Side-chain swaps in a minibinder against a Burkholderia ASCH domain-containing protein

The target was an ASCH domain-containing protein from Burkholderia.

Target sequence: MKDIPAMPRSALSIVKPAVDDIVAGRKRVEIRSWAPPAMPLRDLVLVQNTIFLRQDGQEDPDGIALAMVDVMGVHDWTPDEARSQGKQWCAGYVCWELVNVRQIAPPVPCVAKRGIYALPDDFGKVS

Starting binder: NLGETKKEMMKLYKEFESLFTEQQKKEALQIMMEILKEGKEEGKSKEKILKEFKDVLRKMALNDN

The two are predicted to dock like this:
Amino acid sequence: MKDIPAMPRSALSIVKPAVDDIVAGRKRVEIRSWAPPAMPLRDLVLVQNTIFLRQDGQEDPDGIALAMVDVMGVHDWTPDEARSQGKQWCAGYVCWELVNVRQIAPPVPCVAKRGIYALPDDFGKVS
Amino acid sequence: NLGETKKEMMKLYKEFESLFTEQQKKEALQIMMEILKEGKEEGKSKEKILKEFKDVLRKMALNDN
């Protein structure tokens, strides 16, 4: 018997209210100091969490998966772009271009982690 | 000295304060004290401590976990 394991879903955590803003269309890019590990990055789950995670291994148990997106482009974050967003610009940041935004309804609780991480096999199951 | 490092960290914090919610202000000040304590225990230079804190402040302002 041969089993082909399912690919785990990838997730990215963003502190509230950023994923609400993405779902509403008010926010169209995610600004990070690092590029996506692969391009395109499809079916990326966005987990909205409540506190800033500073150190490797820190988790936020109050995460909520609210959306799924595709990342189909990346561009350098520019001073003009930062100004239009009401943000303070700094060098070394890129914008992940978010498209195909799909709301997860009902929202799914999950533990938020740093970086891009795999969701557990039971993601979305009632416990 | 550590008192001077803390004063400089407070200056950095003030540059970002207007961008933060009240919760983020509380988080940033707590993290300031954590970074200062950790840096002292590990023997880090003032410059490294300030860089670490500035990086945190930038990321907090962008919600960049």

All structures and binding effects here were predicted by a model, and experiments might show otherwise.

1. With A61S, in the binder's third helix, the modelled interface improved. A61 had only grazed target K87, whereas S61 hydrogen-bonded to it. The bond used the serine's backbone, so the hydroxyl may have helped indirectly, by adjusting the end of the helix. This mutant became the incumbent, the design on which further swaps were made.

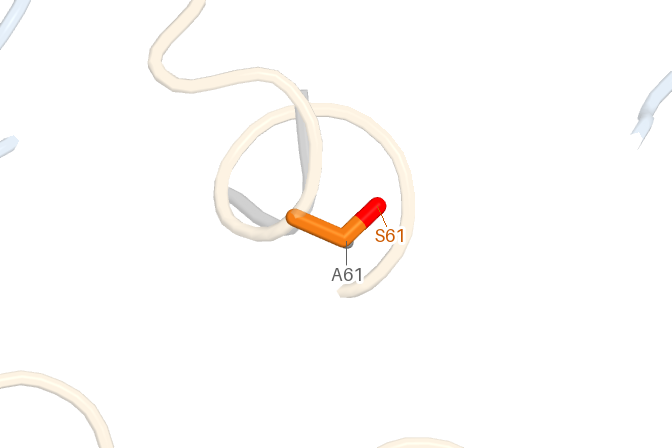
Binder swap A61S, with the old side chain gray and the new one orange; target residues, blue in close-ups, are too distant to appear here. Each close-up shows one of several predicted models, with close polar atoms joined by dashes; the discussion ignores those that don't recur across predictions.

2. The E34Y/V56Y/L62W mutant was predicted to bind far worse and was dropped. In the incumbent, E34 formed a salt bridge with target R54, V56 lay against target F52 and R54, and L62 nestled among target I31, W77, K87 and Y93. The mutant could not be placed reliably on the target. Lost charge pairing and aromatic crowding were plausible causes, but no single swap could be blamed.

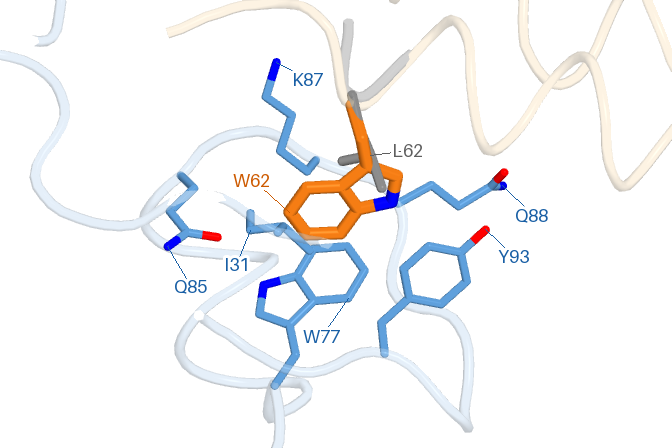
Binder swap L62W, overlaid on the incumbent's pose, with target I31, W77, K87 and Y93.

3. E15D, in the first helix, left computed binding about the same and was not kept. Both acids merely brushed target Q88, so their length seemed unimportant. A new hydrogen bond from binder E38 to target Q55 brought no evident benefit.

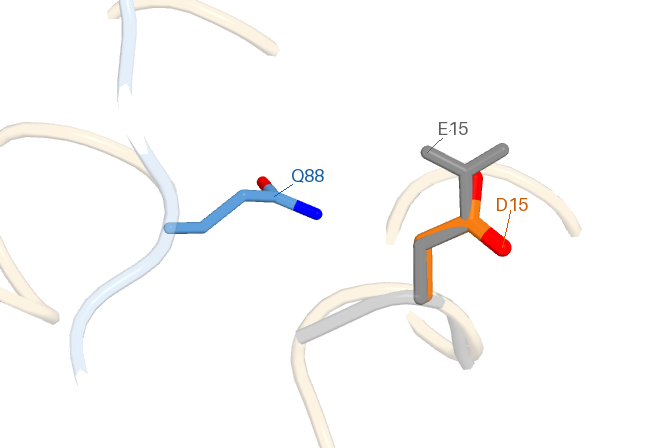
Binder swap E15D beside target Q88.

4. N63D, in the binder's C-terminal tail, was predicted to be harmful and was discarded. N63 had rested on target V15 and shared a backbone-to-backbone hydrogen bond with it; D63 instead bonded through its backbone to target R32. Binder D64 gained hydrogen bonds to target S33 and W34, but binder F16 and L62 lost their packing against target Q88 and I31, respectively. The added charge may have drawn the tail out of place.

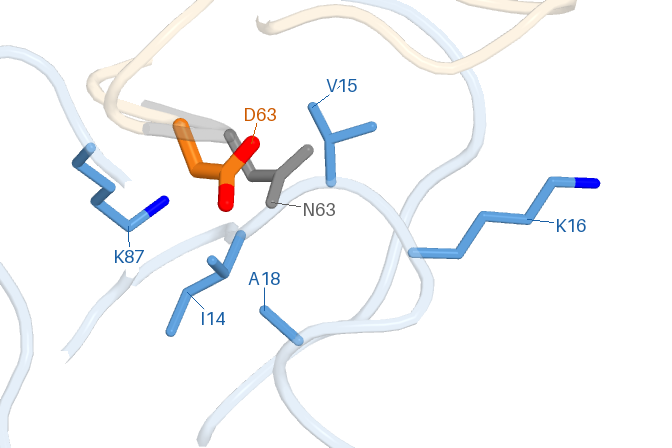
Binder swap N63D with target I14, V15, K16 and A18.

5. N63H was predicted to be harmless but no real gain, and the incumbent stood. Histidine preserved the backbone pairing and packing with target V15, added another hydrogen bond to that backbone and reached target A18. Set beside the aspartate, it suggested that staying on V15 mattered more than adding contacts.

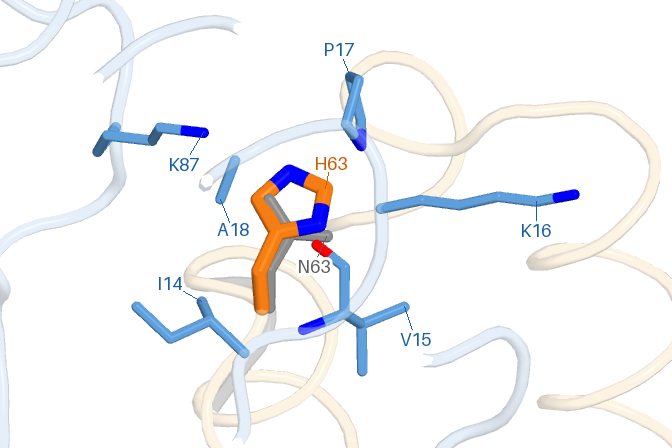
Binder swap N63H with target V15, P17 and A18.

6. With N65I, at the binder's C-terminus, computed binding went down, and asparagine stayed. N65 had hydrogen-bonded to target N49 and the backbone of target S13 and L53. Isoleucine packed against target F52 and L53 and paired backbones with target G115, but a hydrocarbon side chain cannot replace an amide's hydrogen bonds, a likely reason for the decline. The bonds from binder Q23 to target T50 and binder N63 to target V15 also disappeared.

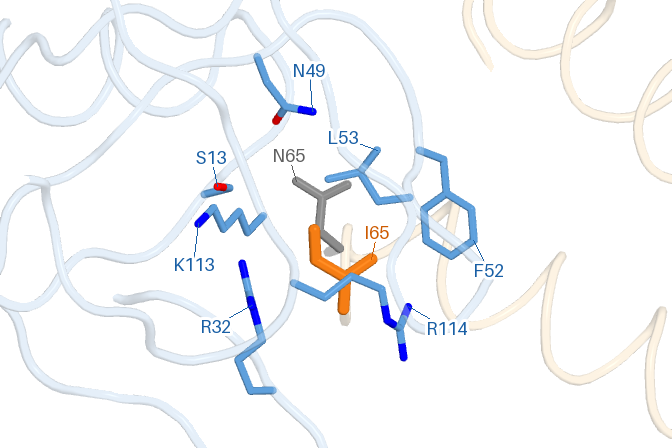
Binder swap N65I among target S13, N49, F52 and L53.

7. The K25Q/E27Q/L62N mutant was expected to be a weaker binder and was set aside. Binder position 25 had no lasting target contact either way, while Q27 kept the hydrogen bond to the target F52 backbone and packed against target I51 and F52. Binder N62 still touched target I31, W77 and Y93 but lost K87, and the tail's backbone pairing with target V15 broke. A polar amide probably suited this largely hydrophobic pocket poorly, although that swap was not tested alone.

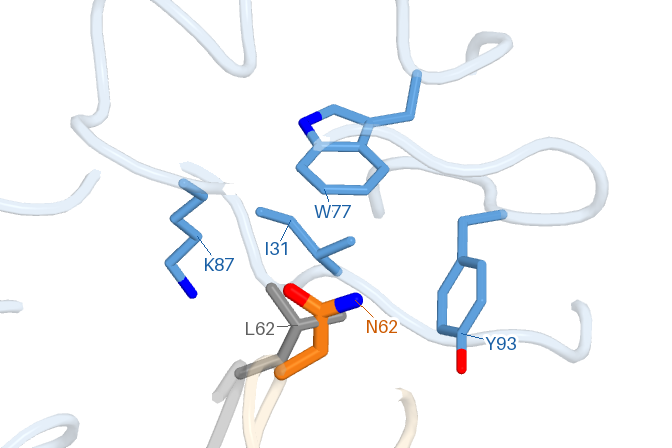
Binder swap L62N among target I31, W77, K87 and Y93.

8. After E27S, in the second helix, the modelled interface deteriorated, so glutamate was retained. E27 had hydrogen-bonded to the backbone of target F52, whereas serine, presumably too short to span the gap, made no persistent contact. Farther away, binder N63 lost its backbone bond with target V15.

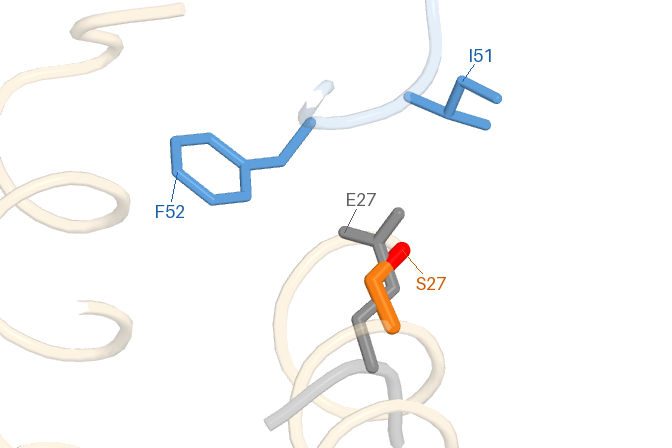
Binder swap E27S near target I51 and F52.

9. L62W alone was predicted to bind worse and was rejected. Tryptophan kept leucine's contacts with target W77, K87 and Y93, reached target C90 and hydrogen-bonded to the target Q88 backbone. It lost target I31, however, and binder S61 lost its bond to K87. The large indole apparently could not settle where the compact leucine had.

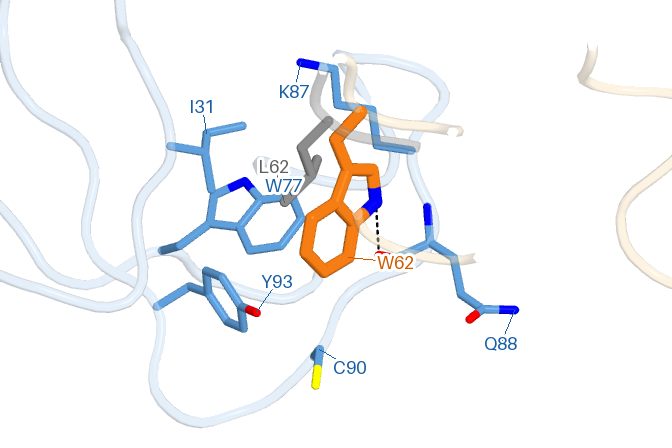
Binder swap L62W with target I31, W77, K87, Q88, C90 and Y93.

10. R58H, in the third helix, was predicted to be helpful and joined A61S in the incumbent. Arginine and histidine both leaned on target C90, so the contacts did not explain the gain. Shedding a flexible positive side chain near a site with several basic residues was one possible cause.

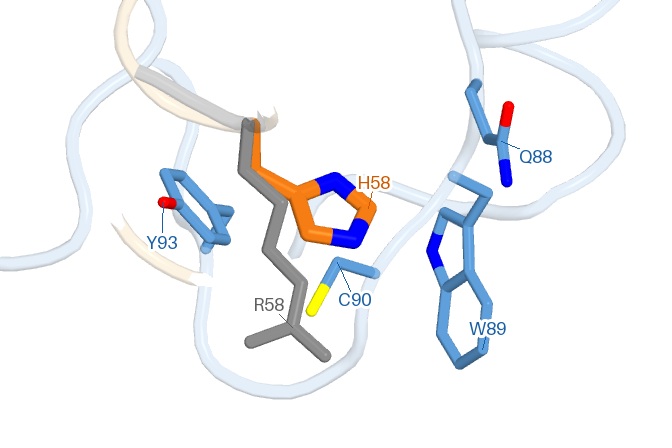
Binder swap R58H with target Q88, W89, C90 and Y93.

11. With F16W, in the first helix, computed binding went down, and the swap was not kept. Either ring lay against target Q88, and binder H58 even gained packing with target W77 and hydrogen bonds to target Y93 and the Q88 backbone. The contacts offered no clear reason for the loss.

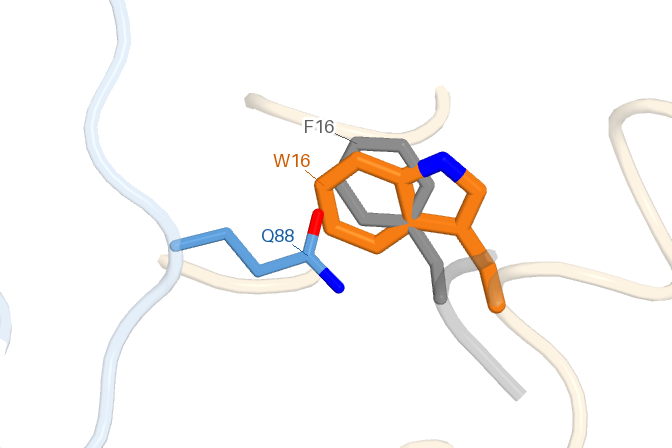
Binder swap F16W beside target Q88.

12. E27Y was expected to give a weaker binder, leaving the incumbent in place. Tyrosine maintained the hydrogen bond to the target F52 backbone and also packed against that residue. Meanwhile binder I31 lost contact with F52, and binder Q23 lost its bond to target T50, suggesting that the ring fitted at its neighbours' expense.

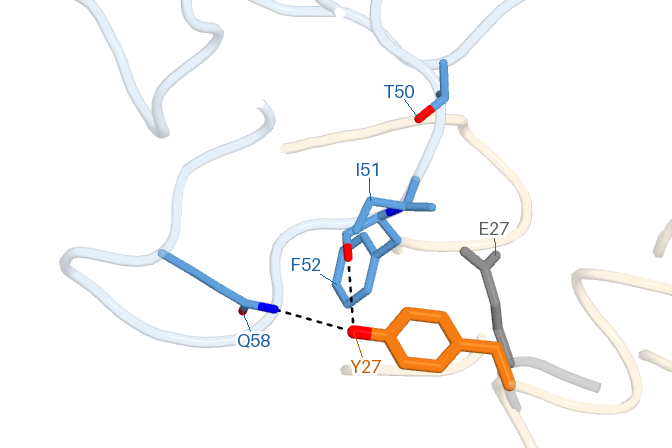
Binder swap E27Y with target T50, I51 and F52.

13. E34L/V56I/M60S was predicted to be very harmful and was abandoned. Binder E34 had paired with target R54, binder V56 had touched both R54 and target F52, and binder M60 had rested on F52. No dependable bound arrangement emerged for the mutant. Disturbing charge pairing and hydrophobic cover together may have undone this patch, but the swaps' separate effects were unknown.

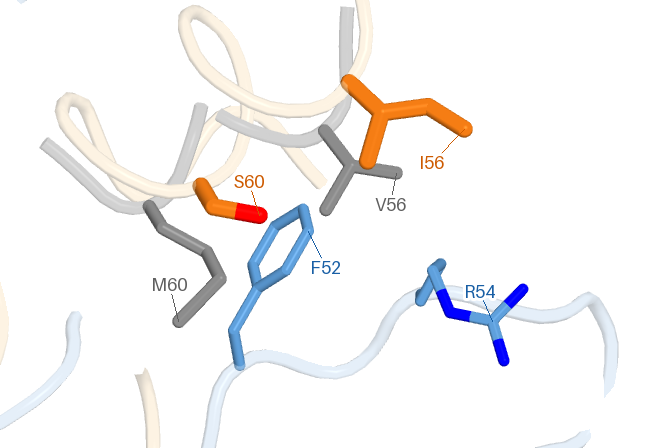
Binder swaps V56I/M60S with target F52 and R54.

14. With L19P/E34Q/N65T, the modelled interface deteriorated sharply, and none of the swaps was kept. Proline, which tends to break helices, removed the first helix's faint contact between L19 and target G86 and Q88. Neutral binder Q34 scarcely reached target R54, and binder E38 lost its salt bridge there too. Binder T65 traded asparagine's hydrogen bonds for ones to target R32 and R114. Any of these changes could have contributed.

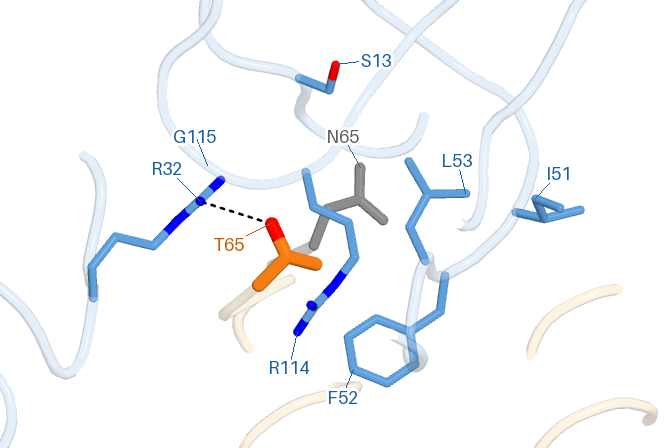
Binder swap N65T with target S13, R32, F52, L53 and R114.

15. T21S, in the loop after the first helix, made no appreciable difference to predicted binding, and threonine stayed. Neither residue engaged the target consistently. New packing of binder N63 against target A18 and binder N65 against target S13 gave no clear advantage.

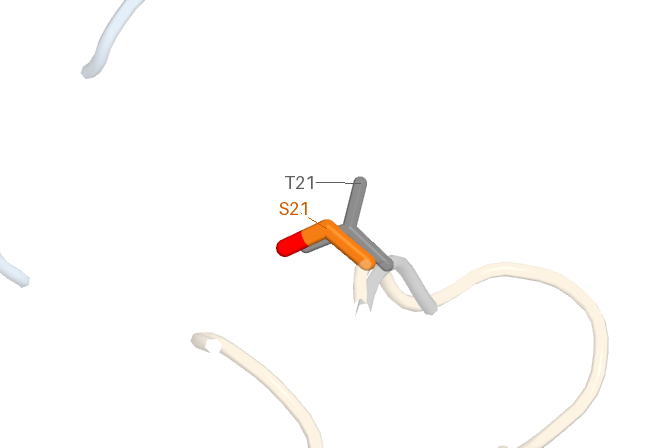
Binder swap T21S, with no target residue near enough to draw.

16. The D64K mutant was predicted to bind far worse and was discarded. In the tail, D64 had packed against target R32 and formed a salt bridge with it. Lysine still touched R32 and reached target Y93, but it set one positive charge beside another. Turning attraction into repulsion was the likely cause.

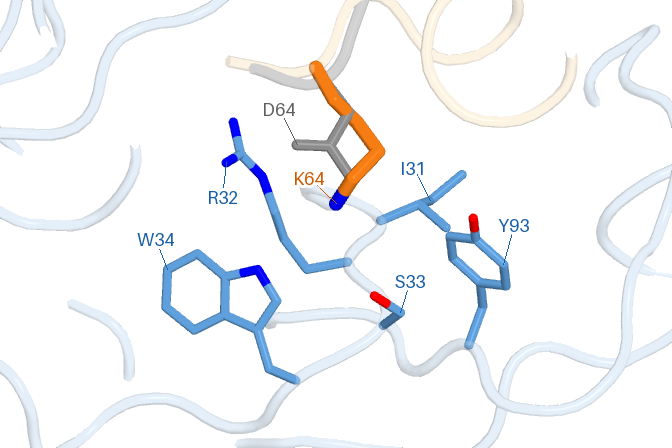
Binder swap D64K with target R32, W34 and Y93.

17. With Q23R/K44R/D64E, computed binding went up, and the mutant became the incumbent. Binder R23 gave up glutamine's hydrogen bond to the target T50 backbone, and binder loop position 44 had no stable target contact before or after. Binder E64 stayed against target R32 without the salt bridge and hydrogen-bonded to target W34. Binder N65 now packed and paired backbones with target S13 and bonded to the target I51 backbone. The longer acid may have seated the tail better, though no swap could be credited alone.

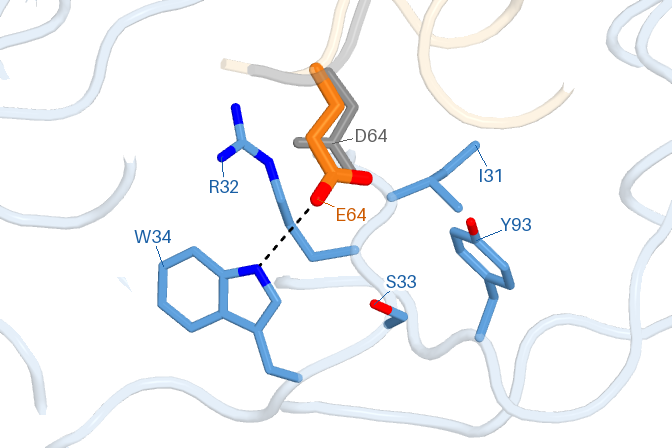
Binder swap D64E with target R32, S33 and W34.

18. E38H, in the second helix, was expected to give a much weaker binder and was not adopted. E38 had formed a salt bridge with target R54, whereas histidine found no lasting partner. Binder N65 also lost its backbone pairing with target S13 and its contacts with target I51 and F52. This lone swap suggested that an acid facing R54 helped hold the wider interface together.

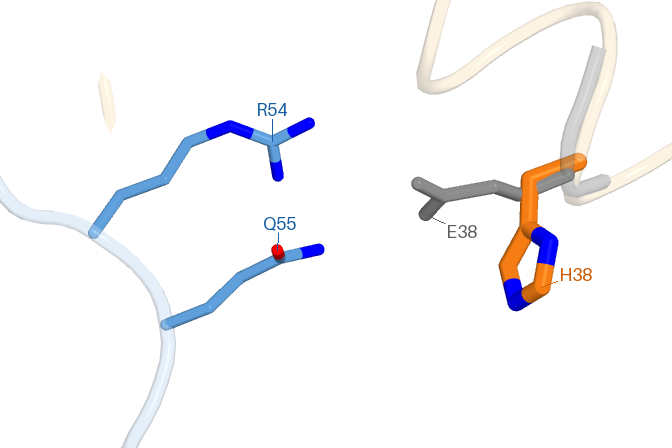
Binder swap E38H with target R54 and Q55.

The best design overall carried Q23R/K44R/R58H/A61S/D64E and was predicted to bind far better than the starting binder.

Final binder: NLGETKKEMMKLYKEFESLFTERQKKEALQIMMEILKEGKEEGRSKEKILKEFKDVLHKMSLNEN

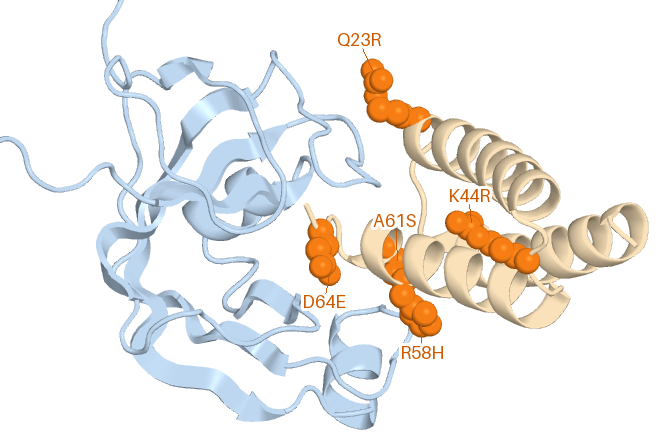
The final complex, with the target pale blue, the binder pale orange and the side chains changed from the start as orange spheres.

The predictions favored a binder that surrounded target R54 with acids, at E34, E38 and E52, and covered target F52 with hydrophobic I31, V56 and M60. Of these binder positions, only 38 was tested alone. At binder position 27, glutamate reached the target F52 backbone and fared better than short serine or bulky tyrosine. Leucine was preferred at binder position 62, in the pocket of target I31, W77, K87 and Y93, supported by histidine at 58 and serine at 61.

In the binder's tail, the predictions favored asparagine or histidine at 63 against target V15, an acid at 64 beside target R32, and asparagine at 65 for its hydrogen bonds to target N49 and the nearby backbone. They argued most strongly against removing the acid at binder position 38 or putting a positive charge at 64, and also against aspartate at 63, isoleucine at 65 and tryptophan at 16 or 62, even where those swaps brought new contacts.